User: What surface of the target, a bacteriocin immunity protein, does this antibody Fv cover?

Target: MSKTINEQVFEIIDEMYNDLAHKEIDQHIKDILLIAAKHLSTEDMPAQVVAAKTVNGITIWTMNGKNLLGNENAERIRKLMRIARSEGYKWNATGLGSLGVQF

Starting design: VH: QVQLQESGPGLVKPSQTLSLTCSFSGFSQSPSDISLGWIRQPSGKGLEWLAHIFRLDLTFYNPSLKSRLTISKDTSKNQVSLKITSVTAADTAVYFCAHDPQNSGYFDYWGQGTLVTVSS VL: DIQMTQSTSSLSASVGDRVTITCRASQSTKRYPNWYQQKPGKAVKLLIYYDSSLQSGVPSRFSGSGSGTDYTLTISSLQQEDFATYFCQQSHITRFTFGQGTKLEIK

Predicted starting complex, target first:
């Protein structure tokens, strides 16, 4: 059995948090990852939506400081974007979620 | 000086709700930014993580016990509380609270623990 | 979740010995486990965290090592005050898993 989308997103969030937890980065980025993890654990939000909201939130908080999250985390963000745009996420494909759909 | 002090009822009857309190002081951070976890240890056995409350009052629970646990923080009293419903003899343990600095996933300071016995 | 296994529950050693305590993760991780010391009647104490960093105030005779799924805590020259139970612990972002503990006894 392959991993569920929830498990895939959780794994990516977990990897990012473990890498970033001890670094001097904007606390909002750490908070976004914790909020994402909460939604994945309670399953009160579709995992594709969690992925989208996480990417959108991180994008906002890195744009002003040109924050360097590292190459591995850049790849993790790209994976989250691909999951967010998967067939189970038609709602966000219209572009309405860019600024108003974030953690 | 950092302090964590657990308090609990000592003895609880089966099927009742166990209530535990951790009083914290001496941290340089605001009470709302303090992250604490609850860990228990049955006599002669290992450590079992129960629940965590992070900054923003985000709460997380051990999945095997999730339906029975409630963790909360009262910043006005510098306290974190844990409730465990429908207790049985399996809940007899020493209960610790511990600090997770910057939500980093390790516990840098632990309370002394409080023994709770579940017995008729 | 990652399960942490300490296969040795009890271990006897003498003052001055080099001691290793092992911990195995159920799957490969990119992060060293945290290590804790517990003595009867005393608070649990953090020894080693994150990337095998030594907690402030912990003697340099303690060290962590390992990779993949197999990790060790080493005490290079055992002292009288080191007789205790030692736990490894790993975390996912929101979950924490302890090993069963290894009791280190005087012989």
């Amino acid at each position: 059995m392959s991993k569920t989308i929830n498990e895939q997103v959780f794994e990516i969030i977990d990897e990012m948090y473990n890498d970033l937890a001890h670094k001097e980065i904007d606390q909002h980025i750490k908070d976004i990852l914790l909020i994402a993890a909460k939604h994945l654990s309670t399953e009160d939000m579709p995992a594709q939506v969690v992925a989208a909201k996480t990417v959108n939130g991180i994008t906002i908080w890195t744009m002003n400081g040109k924050n360097l999250l590292g190459n591995e985390n850049a790849e993790r963000i790209r994976k989250l974007m691909r999951i967010a745009r998967s067939e189970g996420y038609k709602w966000n494909a219209t572009g309405l979620g860019s600024l108003g759909v974030q953690f | 000086q950092v302090q964590l002090q657990e308090s609990g009822p000592g003895l609880v009857k089966p099927s009742q709700t166990l209530s535990l309190t951790c009083s914290f002081s001496g941290f340089s951070q605001s009470p709302s930014d303090i992250s604490l976890g609850w860990i228990r240890q049955p006599s002669g056995k290992g450590l079992e993580w129960l629940a965590h409350i992070f900054r923003l009052d985000l709460t997380f629970y051990n999945p095997s016990l999730k339906s029975r646990l409630t963790i909360s923080k009262d910043t006005s009293k510098n306290q974190v509380s844990l409730k465990i419903t429908s207790v049985t003899a399996a809940d007899t343990a020493v209960y610790f609270c511990a600090h997770d600095p910057q939500n980093s996933g390790y516990f840098d300071y632990w309370g002394q623990g409080t023994l709770v016995t579940v017995s008729s | 979740d990652i399960q942490m296994t300490q296969s040795t529950s009890s271990l006897s050693a003498s003052v001055g010995d080099r001691v290793t305590i092992t911990c195995r993760a159920s799957q490969s991780t990119k992060r060293y486990p945290n290590w804790y010391q517990q003595k009867p009647g005393k608070a649990v104490k953090l020894l080693i965290y994150y990337d095998s960093s030594l907690q402030s105030g912990v003697p340099s005779r303690f060290s962590g090592s390992g990779s993949g799924t197999d990790y060790t805590l080493t005490i290079s020259s055992l002292q009288q005050e080191d007789f205790a139970t030692y736990f490894c612990q790993q975390s996912h972002i929101t979950r924490f898993t302890f090993g069963q503990g290894t009791k280190l006894e005087i012989k």

Model: It covers a mostly helical face, where the target's hydrophobic L34, I35 and A37 lie between charged D31 and K38, alongside a stretch from F10 to H22. Heavy CDR-H2 sits over target D31 to K38, heavy CDR-H3 reaches Y17, and light CDR-L3 settles around D14. Numbering is sequential along each chain. All structures and changes in binding described here are computed, not measured.

User: What happens with heavy L58Q and N103V?

Model: Predicted binding is much weaker. In CDR-H2, glutamine 58 leaves target L34 and I35 for K38, while in CDR-H3, valine 103 loses the backbone hydrogen bond to target Y17. Either loss could be responsible.

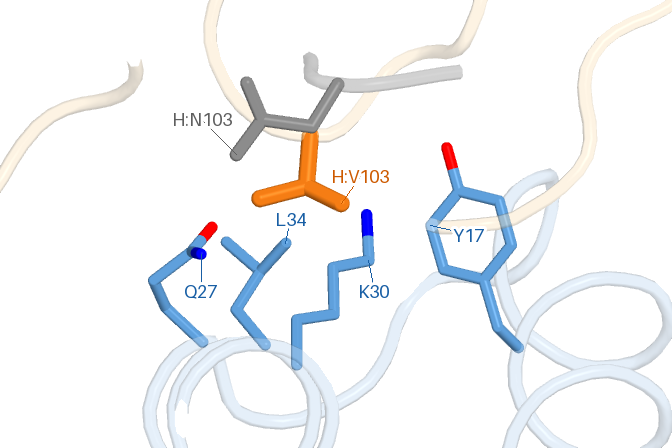
Heavy N103V near target Y17 and L34, with the old side chain gray, the new one orange and target residues blue. These views use one predicted model apiece and draw its polar contacts as dashes; the text counts only contacts that most of the models share.

User: And heavy F54Y with N103E?

Model: This mutant is predicted to boost binding and becomes the working design. Tyrosine 54 in CDR-H2 rests on target L34 as phenylalanine does. Glutamate 103 keeps the backbone bond to target Y17 and trades packing for a hydrogen bond to Q27, while heavy Q102 gains a backbone bond to target K30. Neither substitution can be credited alone.

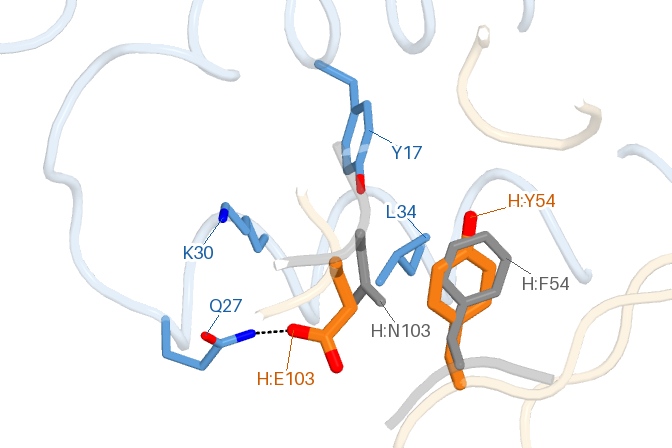
Heavy N103E and F54Y with target Y17, Q27, K30 and L34.

User: What about heavy Y54N?

Model: The calculation disfavors it. Asparagine scarcely reaches target L34, suggesting that this hydrophobic side chain is better covered by a broad ring.

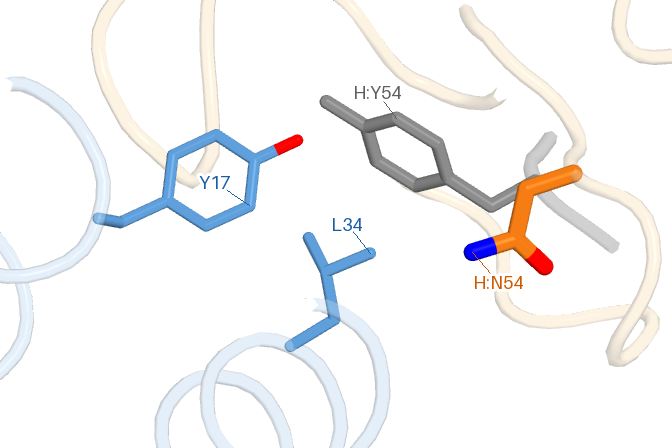
Heavy Y54N beside target Y17 and L34.

User: How does heavy Y54F with L56F fare?

Model: It is predicted to be very damaging. Position 54 still meets target L34, but in the same loop, phenylalanine 56 touches only target D31, whereas leucine also reaches I35. The hydrogen bonds to target Q27 and K30 disappear too. A ring may fit poorly at 56, though this pair does not isolate it.

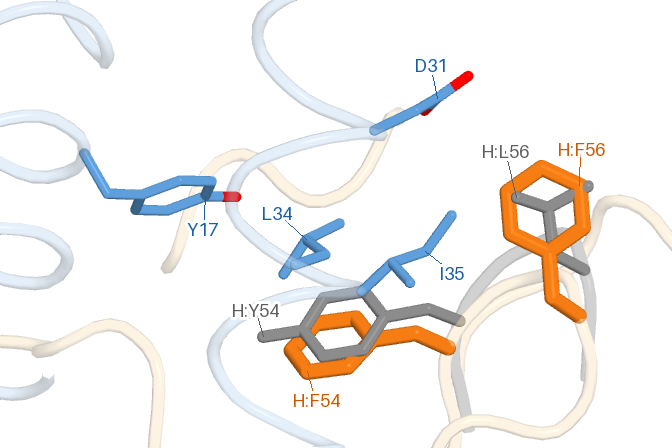
Heavy L56F and Y54F with target D31, L34 and I35.

User: What do heavy R55S and light R31T do together?

Model: They are predicted to diminish binding. Serine 55 in CDR-H2 gives up arginine's salt bridge to target D31 and its packing against Q27. Threonine 31 in CDR-L1 only grazes target N18, where arginine rests against it.

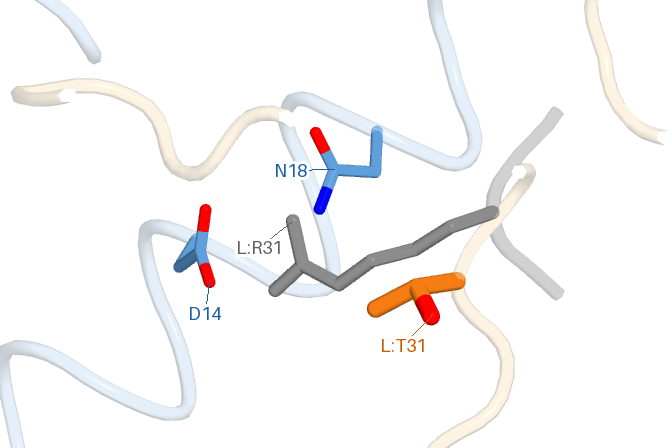
Light R31T near target D14 and N18.

User: And heavy R55S alone?

Model: Predicted binding is again weaker, so this substitution is costly by itself. The salt bridge goes, and heavy E103 sits close to the likewise negative target D31. Arginine probably both holds that aspartate and offsets the repulsion.

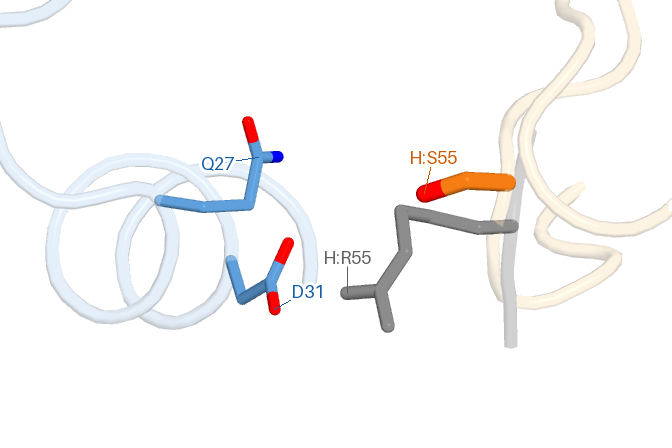
Heavy R55S with target Q27 and D31.

User: What of heavy Q102E with E103T?

Model: The pair is predicted to be tolerated, without gain, so the working design stays. Both CDR-H3 positions keep their backbone bonds, to target K30 and Y17, and threonine also bonds to Q27. Reliance on the backbone may explain why these side chains can vary.

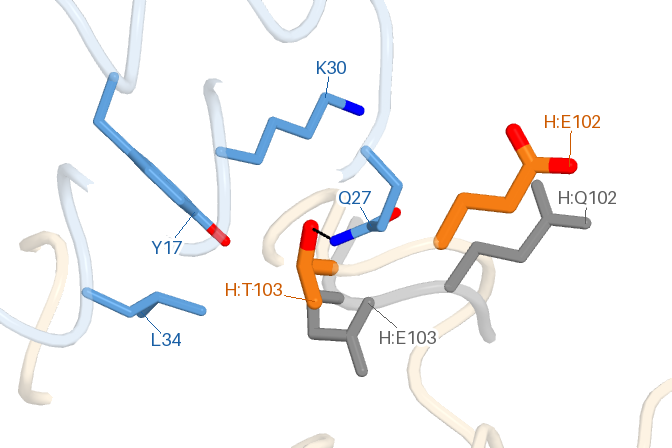
Heavy E103T and Q102E with target Y17, Q27, K30 and L34.

User: How about heavy L58V with light Y32H?

Model: Predicted binding is about unchanged, and neither is kept. The shorter valine retains target K38 but loses L34 and I35, and histidine 32 in CDR-L1 drops tyrosine's contact with target H22. The contacts do not explain why this costs so little.

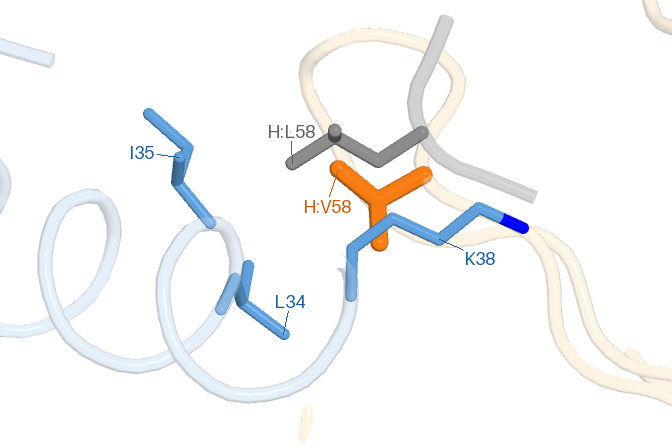
Heavy L58V beside target L34, I35 and K38.

User: And heavy L58I?

Model: It is favored by the calculation and joins the working design. Isoleucine touches target L34, I35 and K38 just as leucine does, and heavy E103 even loses its bond to target Q27. Branching nearer the backbone may suit this patch, but the contacts alone do not show why.

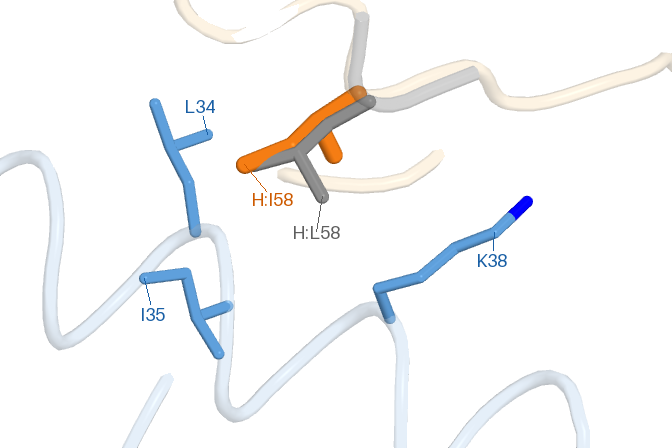
Heavy L58I beside target L34, I35 and K38.

User: What does heavy L56Y do?

Model: It is predicted to diminish binding sharply. Tyrosine gains a hydrogen bond to target D31 but loses leucine's contact with I35. Phenylalanine loses it too, so this site seems to suit an aliphatic side chain better than a ring.

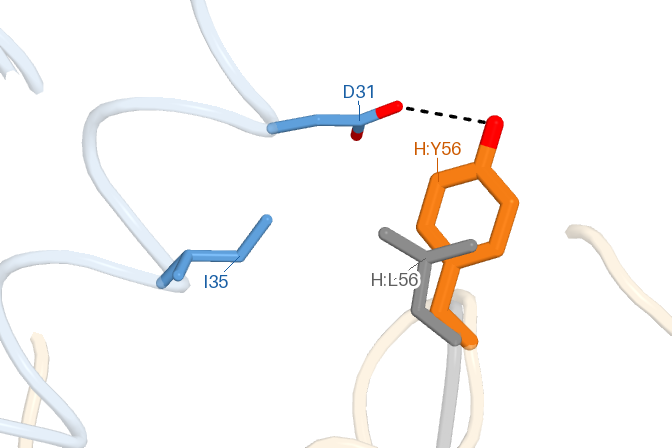
Heavy L56Y with target D31 and I35.

User: What about heavy F60L with light Y50S?

Model: The calculation strongly disfavors this mutant. Leucine 60 in CDR-H2 keeps target A37 and K38 but no longer lies against S41, and serine 50 in CDR-L2 all but loses target H22. Both remove an aromatic ring, and their effects cannot be separated.

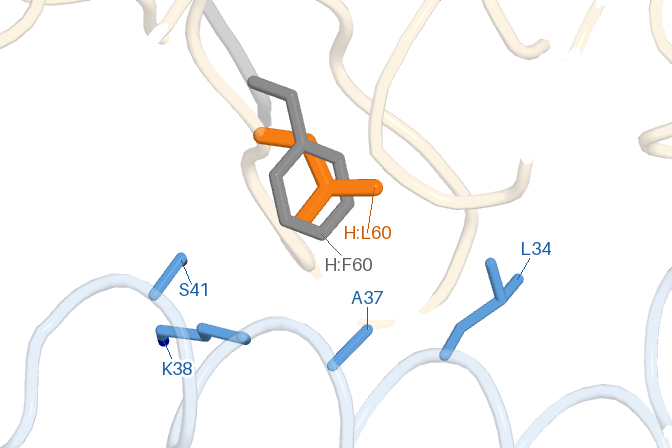
Heavy F60L with target A37, K38 and S41.

User: And heavy F60Y with S104D?

Model: Predicted binding is far weaker. Tyrosine 60 hydrogen bonds to the target backbone at L34 and K38 but gives up packing on A37 and S41. In CDR-H3, aspartate 104 presses on target A21, which serine only brushes, and heavy E103 nears target D31. Lost packing or charge repulsion could be the cause.

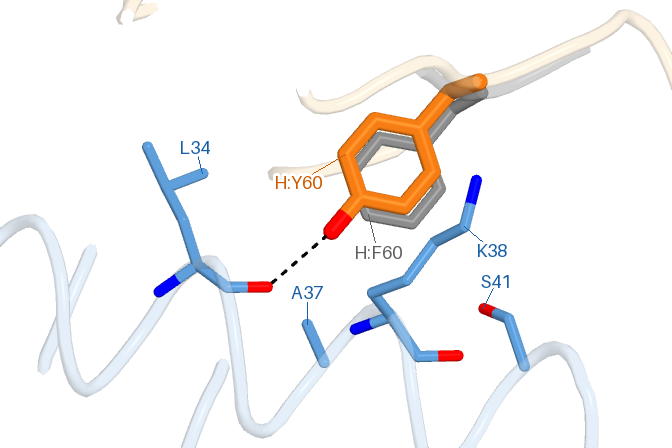
Heavy F60Y with target L34, A37, K38 and S41.

User: How does light Y50T do?

Model: It is predicted to be neutral and is not carried forward. Threonine lies against target H22 as tyrosine does, so a ring appears unnecessary there.

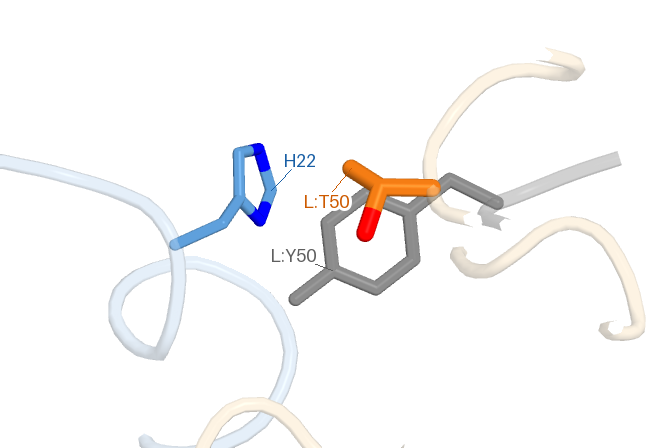
Light Y50T beside target H22.

User: What happens with heavy E103G and light T94H?

Model: The pair is predicted to be advantageous, and both enter the working design. Glycine keeps the backbone bond to target Y17, and histidine 94 in CDR-L3 takes threonine's place against target F10, while heavy Q102 loses its bond to target K30. Removing a negative charge near target D31 may help, as may setting a ring against F10, but neither is isolated.

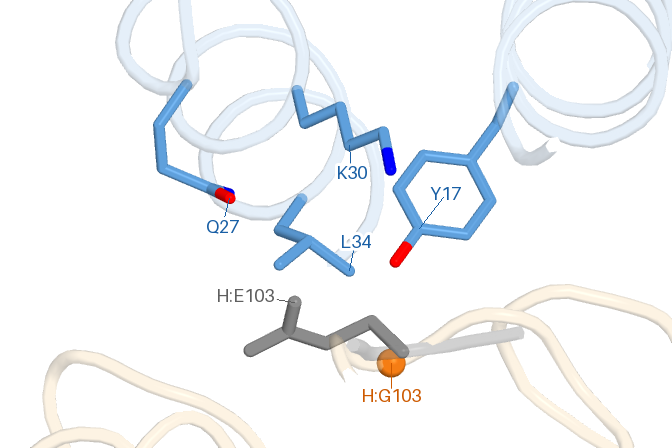
Heavy E103G with target Y17, Q27, K30 and L34.

User: And light R31K with P33N?

Model: Predicted binding stays about level, so the working design stands. In CDR-L1, lysine 31 forms a salt bridge with target D14, whereas arginine only skims N18. Position 33 has no stable target contact either way. The new salt bridge brings no evident net benefit.

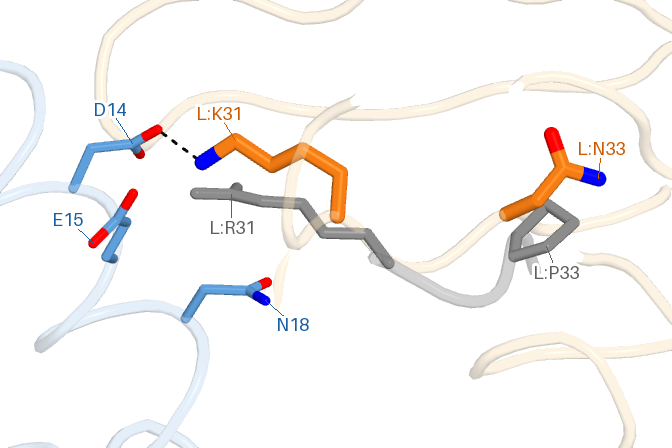
Light R31K and P33N with target D14, E15 and N18.

User: Which design comes out best, and what does this target want?

Model: The best carries heavy F54Y, L58I and N103G with light T94H. Its predicted binding is much stronger than the start's, and its interface is modelled with confidence.

Its sequence is: VH: QVQLQESGPGLVKPSQTLSLTCSFSGFSQSPSDISLGWIRQPSGKGLEWLAHIYRLDITFYNPSLKSRLTISKDTSKNQVSLKITSVTAADTAVYFCAHDPQGSGYFDYWGQGTLVTVSS VL: DIQMTQSTSSLSASVGDRVTITCRASQSTKRYPNWYQQKPGKAVKLLIYYDSSLQSGVPSRFSGSGSGTDYTLTISSLQQEDFATYFCQQSHIHRFTFGQGTKLEIK

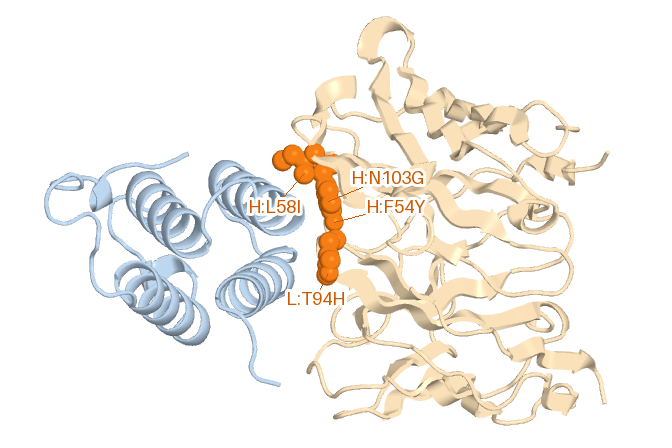
The whole final complex, with the target pale blue, the binder pale orange and side chains that differ from the start as orange spheres.

The predictions favor a CDR-H2 fitted closely to the target helix from Q27 to S41. On the heavy chain, that means an aromatic ring at 54 over target L34, arginine at 55 paired with target D31, leucine at 56 and isoleucine at 58 against target I35, and phenylalanine at 60 across target A37, K38 and S41. Heavy 103 can bond to target Y17 through its backbone, with no side chain needed.

On the light chain, H92 and I93 hold target D14, though neither is varied, H94 meets target F10, and position 50 accepts tyrosine or threonine against target H22.

The predictions disfavor asparagine at heavy 54, serine at heavy 55 and rings at heavy 56. On the evidence of paired substitutions only, they also argue against glutamine at heavy 58, valine at heavy 103, aspartate at heavy 104 and replacing heavy F60. Here, an added hydrogen bond is no assurance of stronger predicted binding when hydrophobic packing is given up for it.